Binding an archaeal Lrp/AsnC regulator with a nanobody

How does one protein grip a surface that is greasy, charged and edged with bare backbone all at once? That is the problem posed by this site on an archaeal Lrp/AsnC family transcriptional regulator, where a helix lies beside a beta strand. Every polar group that a binder hides from water needs a new partner.

The target: MLSAYVLINTEAGKEKEVLDSLNSNDSVVDVSIVYGQYDLIAKVFLDDASDLPSFIMETIRPIGGITGTSTLLAAYDPSSA

The starting nanobody: QVQLQESGGGLVQPGGSLRLSCAASGDFDKISIVGWYRQAPGHQRELVAVKINSDTTKYTESVKGRFTISRDNARKMVYLQMNSLKPEDTAVYYCNADRRLDGSYYYNYRYYWGQGTQVTVSS

Co-folded model of the target and the binder:
């Protein structure tokens, strides 16, 4: 089990739709619309790092309105199992 | 920047074949991942096929053995060969490309989408 933070940019006005889509996914622990260079940040739990490409391509990319992502793997997350 | 335009959709009978084409303009050499997604009425958009590099291709289970994704870098084209078509393949098909923004274990992507092409499988 590891956690990742997916930083997400969207088309203008799509932030709420993207947030709602992310909240419906069981791997998404938390998601927020944020200020700054990115529009949303999502914390996700994965079984291991090799699952990250499939998660991005099969779960994140189908969501309409996303224009790009940046992913950070947690080096340490005391809340993950 | 990259712009994508799909073509080749249409009406076809069950068991038939179609070849979808996706013409890319702009800096196609920077595109590391190409794919096809589809959306049927009342459904979420779903992955159909993705080609990550020359050796890695993934398909959703319902199309394995029937669909083939390919890429022609010289012509800046992405293709989806669809054989043995079924009514459940009816959807708008979207070409997708991304540009990996770094080469690290952290995936940073800029997504490019086409406008979509309709495929209808019905007698």

Both chains are numbered sequentially, without an antibody numbering scheme. At the outset, the binder's CDR3 loop pairs backbone to backbone with target strand residues T67, T69 and T71, while its other loops and framework meet the helix around target M57, E58 and R61. All structures and outcomes here are computed, and none has been tested by experiment. Each variant is built on the incumbent, the best design so far, and compared with it. Substitutions always refer to the binder.

1. Do K58R in CDR2 and D98Y in CDR3 improve on the starting design? No, predicted binding declines. Binder K58 hydrogen-bonds to target S54, and binder D98 forms a salt bridge with target R61. Arginine keeps the positive charge in a bulkier form, while tyrosine removes the negative one. The variant has no reliable pose, and we cannot say which substitution is responsible.

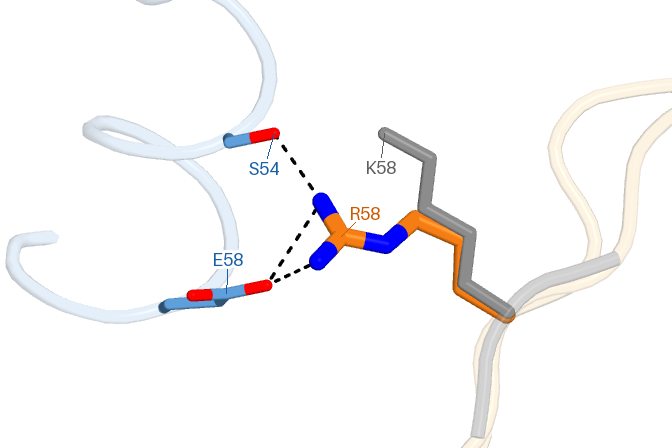
K58R beside target S54 and E58, with the old side chain in gray, the new one in orange and target residues in blue. Here and below, any dashes link polar atoms that lie close in one sampled model; only those that persist from model to model count as bonds in the text.

2. Does the variant with N108L and Y111L, both in CDR3, hold the target more tightly? Seemingly not; its modelled grip loosens. N108 hydrogen-bonds to target S70, and Y111 lies against target R61, I66 and T67. Leucine offers neither a polar tip nor a flat ring, which may be why no convincing pose emerges.

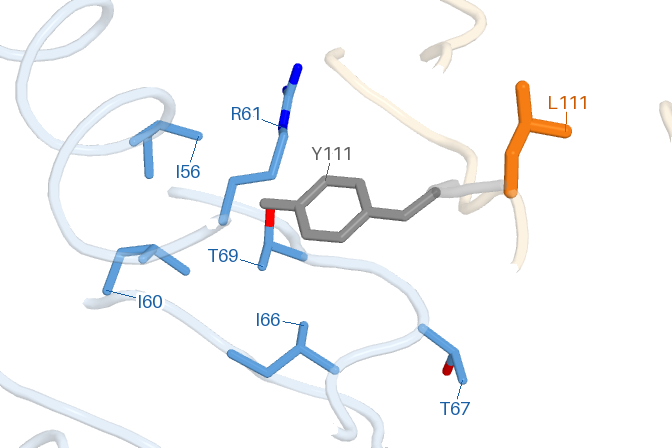
Y111L, laid onto the earlier design's pose, near target R61, I66, T67 and T69.

3. What would you expect D98A and R110L in CDR3 to do to binding? They are predicted to strengthen it, and this variant becomes the incumbent. Alanine gives up the salt bridge to target R61, while position 110 only grazes target T67 and G68 before and after. The gains lie elsewhere: binder R45 hydrogen-bonds to the backbone of target P62, Y106 pairs with the backbone of target T71, and Y111 reaches target T69, although Y109 leaves target I56. Removing both charges perhaps lets the loop settle differently.

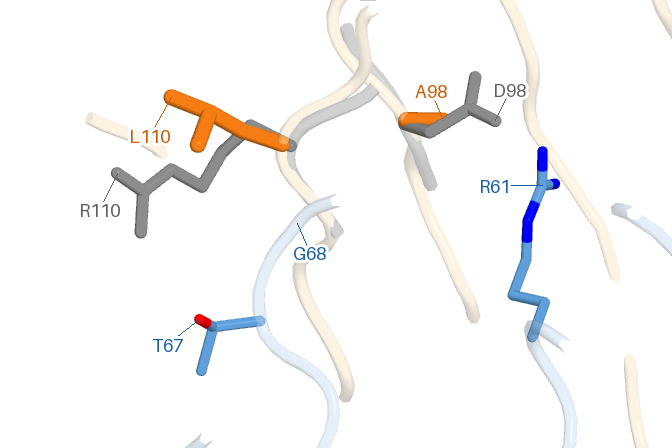
D98A and R110L with target R61, T67 and G68.

4. Can we make Y109D in CDR3 without losing binding? No, predicted binding drops. Y109 pairs with target T69 through its backbone, which aspartate could do in principle, yet the pose becomes uncertain. Aspartate is a poor strand former and costly to bury, so it may unsettle the pairing.

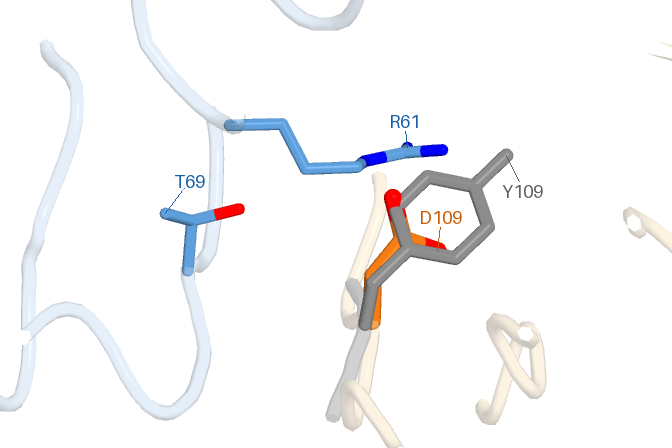
Y109D near target R61 and T69.

5. Is binding improved by N96R, Y107F and Y109V, all in CDR3? No, the prediction is far worse. N96 only brushes target R61, Y107 rests on target L52 and P53, and Y109 pairs with target T69. The new contacts cannot be read with confidence. An arginine close to R61 could repel it, but that is just one of the possible causes.

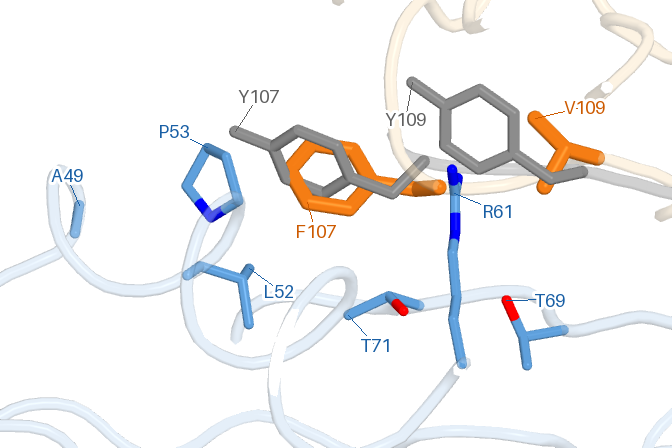
Y107F and Y109V with target L52, P53, R61, T69 and T71.

6. Does N108W alone tighten the hold? Seemingly not; the computed grip loosens greatly. The small asparagine touches and hydrogen-bonds to target S70, whereas the tryptophan variant finds no dependable pose. The loop, as it stands, may not accommodate so large a ring.

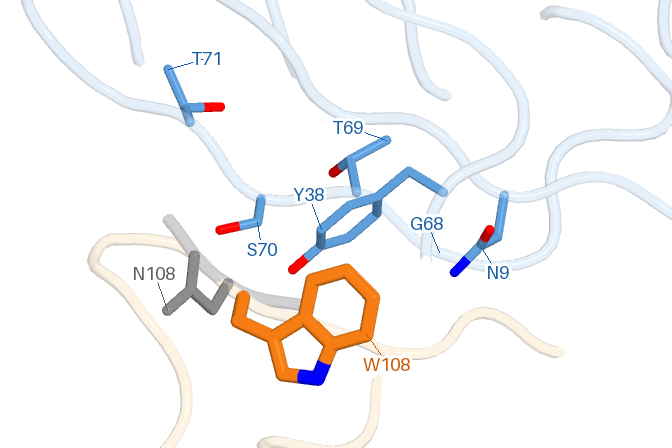
N108W among target N9, Y38, G68, T69, S70 and T71.

7. What might Y106R in CDR3 do? It probably weakens binding, according to the prediction. Y106 pairs with the backbone of target T71 and leans on target L73. A flexible, charged arginine is plausibly a poorer neighbour for leucine, though the pose is too uncertain to show it.

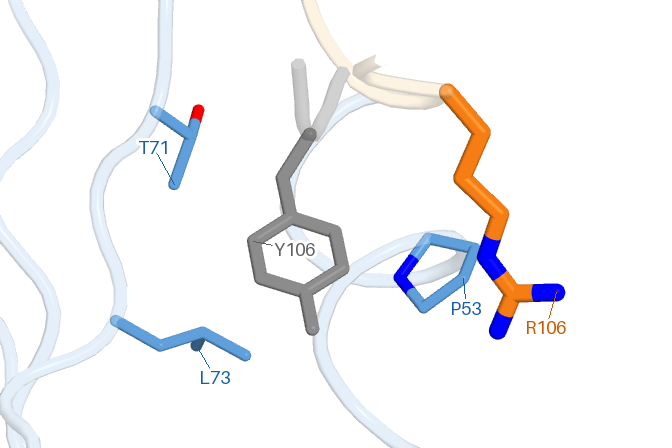
Y106R, laid onto the earlier design's pose, near target P53, T71 and L73.

8. Could we adopt Y106G and Y111D at no cost? No, binding is expected to fall. Glycine removes the ring that meets target L73. Aspartate removes the ring that spans target R61 and I66 through T69, along with its hydrogen bond to T69. We might hope for a salt bridge to R61, but no trustworthy pose supports one.

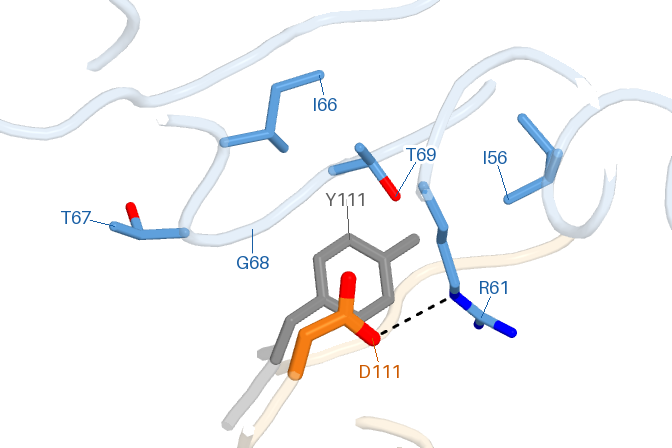
Y111D near target R61, I66, T67, G68 and T69.

9. Compared with the incumbent, does I33M in CDR1 bind better? Yes, predicted binding improves, and we carry the substitution forward. Isoleucine and the more flexible methionine both make only glancing contact with target R61. Binder K58 now lies against target E58, so the benefit may be indirect; the contacts at position 33 do not explain it.

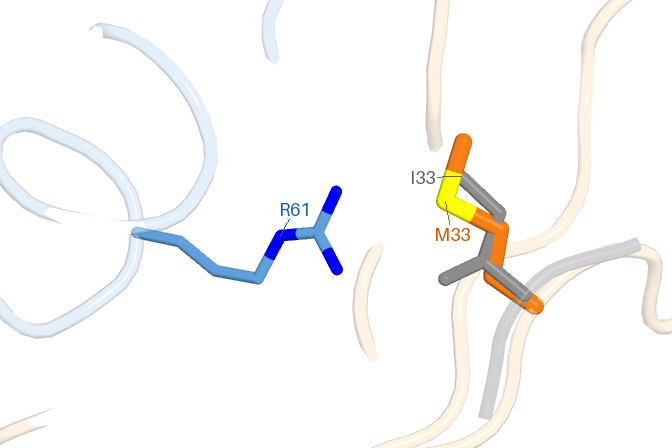
I33M beside target R61.

10. Do S32N in CDR1 and N108W together give a firmer grip? Seemingly not; the modelled grip slackens. Position 32 has no lasting target contact either way. W108 still touches target S70 but lacks the asparagine's hydrogen bond to the backbone of target T71. Binder Y107 gains a backbone bond to T71 but leaves target P53, and binder K58 stops resting on target E58. The large ring seems to buy little new surface here.

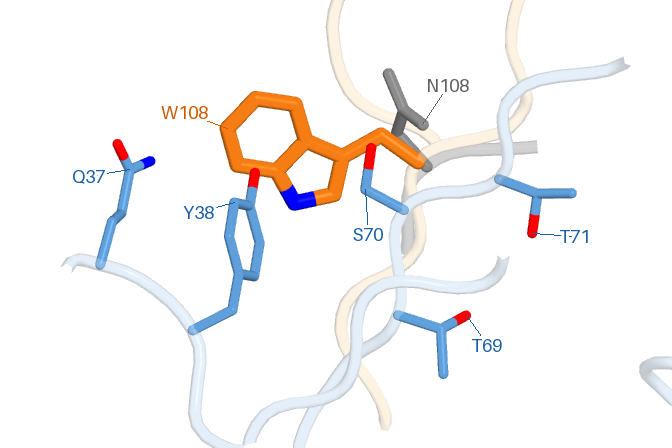
N108W near target Q37, Y38, T69, S70 and T71.

11. What do you expect from K58Y, N108S and Y111I? They are predicted to weaken binding. Y58 hydrogen-bonds to target E58, but lysine's salt bridge there and its bond to target S54 are gone. S108 bonds to target S70 in place of T71. I111 keeps the backbone pairing with target T67 but loses I66 and T69, and binder I52 comes away from target M57. Any of these losses could contribute.

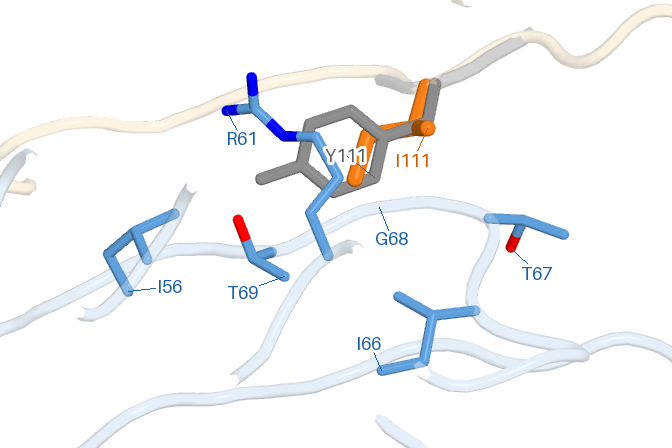
Y111I with target R61, I66, T67, G68 and T69.

12. Is it safe to make Y107F, N108R and Y109W? No, predicted binding drops sharply. The original residues meet target L52 and P53, S70 and T71, and T69, respectively. Added bulk and charge may crowd this stretch of strand pairing, but without a credible pose we cannot locate the trouble.

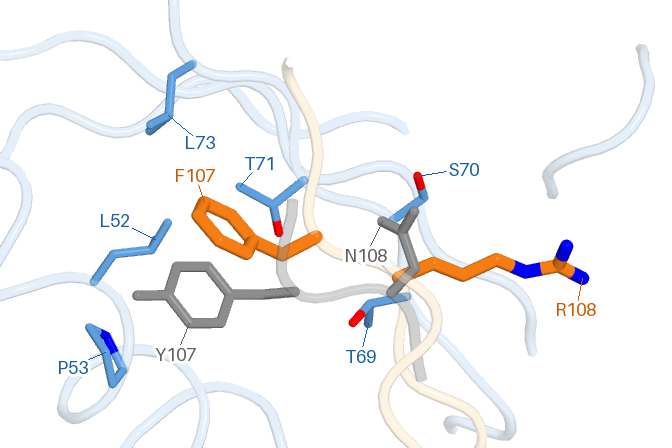
Y107F and N108R near target L52, P53, T69, S70 and T71.

13. Do L110V and Y111F bring an improvement? No, computed binding declines steeply, and the pose is unresolved. L110 scarcely meets target T67 and G68, while Y111 packs broadly and hydrogen-bonds to target T69. Phenylalanine keeps the ring without the hydroxyl, which suggests that the hydroxyl matters, though valine could share the blame.

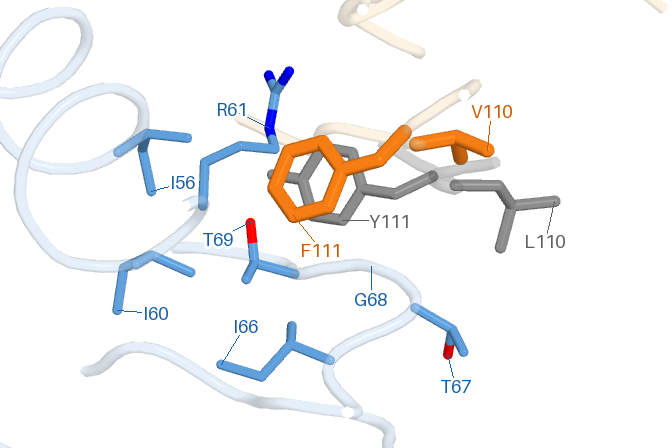
Y111F and L110V with target R61, I66, T67, G68 and T69.

14. Does the CDR3 combination D102G, Y106W and N108W hold on more tightly? Seemingly yes; the predicted grip tightens, and this is our new incumbent. W108 gives up the bond to target T71 but now spreads across target L7, N9, Y38, G68, T69 and S70. W106 leaves target L52, L73 and T71, just grazing Y38. Binder Y107 trades target L52 and P53 for a backbone bond to S70, and position 102 stays off the target.

Why does N108W fare differently this time? Glycine's flexibility or the new ring at 106 may let the loop shift and seat it, but no variant separates those effects.

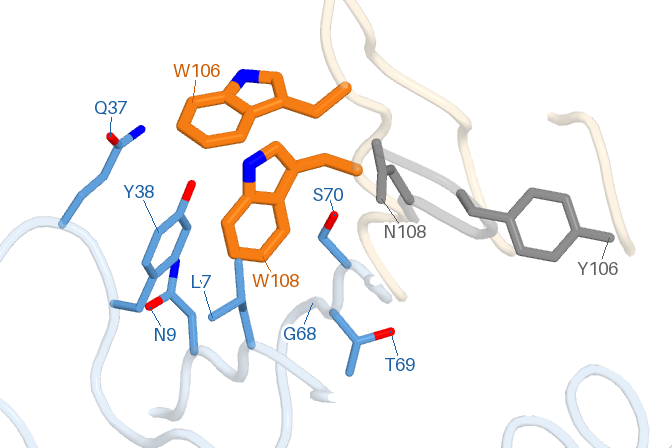
N108W and Y106W with target L7, N9, Y38, G68, T69 and S70.

15. What should N53S in CDR2 and Y107S do to binding? They probably strengthen it, says the prediction, and both are carried forward. Binder position 53 has no stable target contact before or after, and S107 keeps the backbone bond to target S70. The ring at 107 appears dispensable by now, but the contacts do not account for the gain.

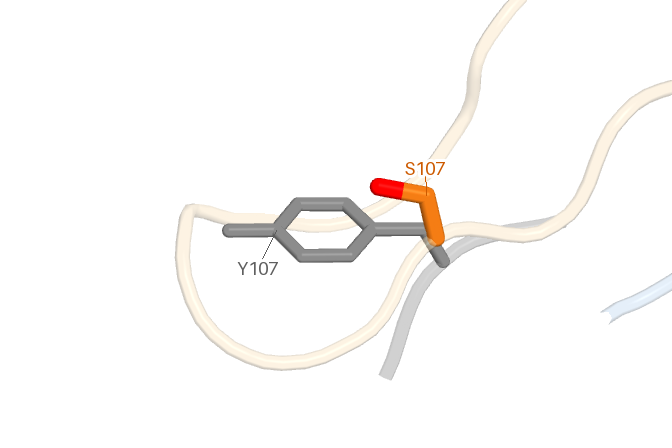
Y107S, with no target residue close enough to be drawn.

16. Can we introduce K58Q and keep our binding? No, it is expected to drop. Lysine hydrogen-bonds to target S54 and forms a salt bridge with target E58, while neutral glutamine manages only a hydrogen bond to E58. Binder W106 also loses a hydrogen bond to target S70. Lysine's charge and reach both seem useful here.

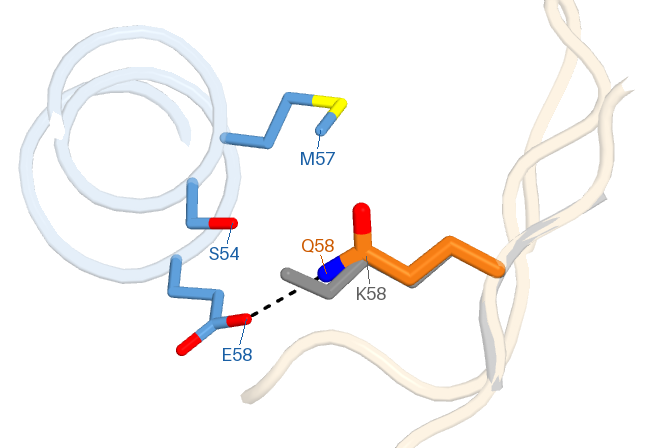
K58Q beside target S54, M57 and E58.

17. Does Y111Q improve on the incumbent? No, predicted binding is much poorer. Glutamine keeps the backbone pairing with target T67 and adds hydrogen bonds to the backbone of target R61 and I66. However, it loses tyrosine's packing on I66, G68 and T69 and the bond to T69. Binder Y37 and W113 also stop packing against R61, with W113 moving to target P62. New hydrogen bonds apparently cannot replace the ring's broad fit.

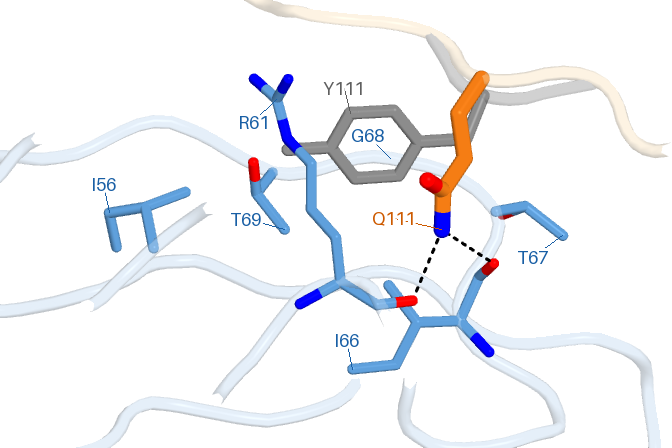
Y111Q among target R61, I66, T67, G68 and T69.

18. Does Y111R grip more firmly? Seemingly not; the modelled hold is far looser, with no settled pose. Arginine replaces the ring lying across target R61 and the strand. Like charges may repel, although the neutral glutamine result suggests that losing tyrosine is costly in itself.

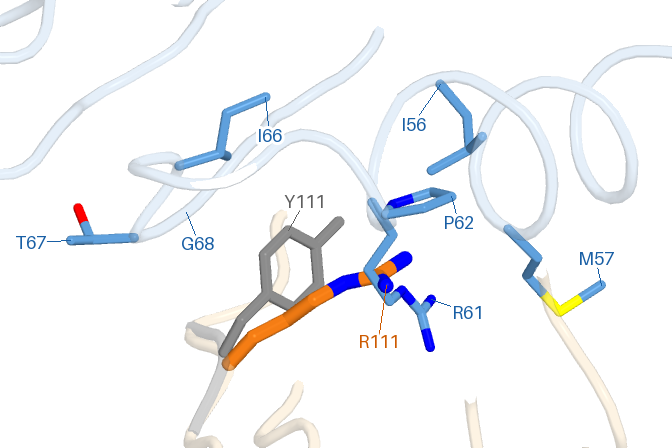
Y111R, laid onto the earlier design's pose, near target M57, R61, P62, I66 and T67.

19. And what would W108F with Y111R do? They are predicted to weaken binding greatly, leaving the pose in doubt. Phenylalanine offers less surface than the tryptophan covering target L7 through N9, Y38 and G68 through S70. But Y111R alone already causes a large decline, so we learn little about W108F.

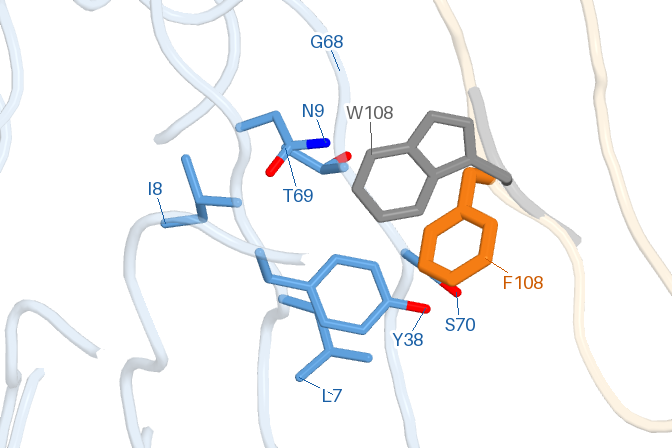
W108F, laid onto the earlier design's pose, near target L7, I8, N9, Y38 and S70.

The best design overall is variant 15, carrying I33M, N53S, D98A, D102G, Y106W, Y107S, N108W and R110L. Its predicted binding is far better than the starting design's, though the modelled interface is only moderately certain.

Its sequence: QVQLQESGGGLVQPGGSLRLSCAASGDFDKISMVGWYRQAPGHQRELVAVKISSDTTKYTESVKGRFTISRDNARKMVYLQMNSLKPEDTAVYYCNAARRLGGSYWSWYLYYWGQGTQVTVSS

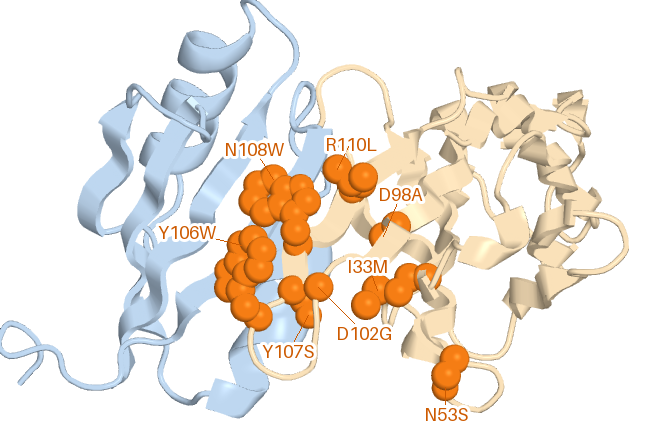
The final complex, with the target in pale blue, the binder in pale orange and side chains that differ from the start as orange spheres.

So what does this target want? The predictions favor a CDR3 whose backbone pairs with the target strand, through binder 109 and 111 at target T69 and T67, with binder 107 bonding to S70. They favor tyrosine at 111, whose ring covers target R61 and the strand and whose hydroxyl is available for hydrogen bonding; every variant that replaces it fares worse. Tryptophan at 108 suits the patch around target L7, N9 and Y38, but is favored only in the company of G102 and W106.

Along the helix, the predictions favor lysine at binder 58, facing target S54 and E58. The best design also retains hydrophobic V50 and I52 against target M57, and framework Y37, R45, L47 and W113 around target E58, R61 and P62, although none of these is varied. A salt bridge from binder 98 to R61 appears unnecessary, and serine suffices at 107 in the final loop. What the predictions disfavor is charge in place of the rings at 106, 109 and 111, and trading broad aromatic packing for extra hydrogen bonds.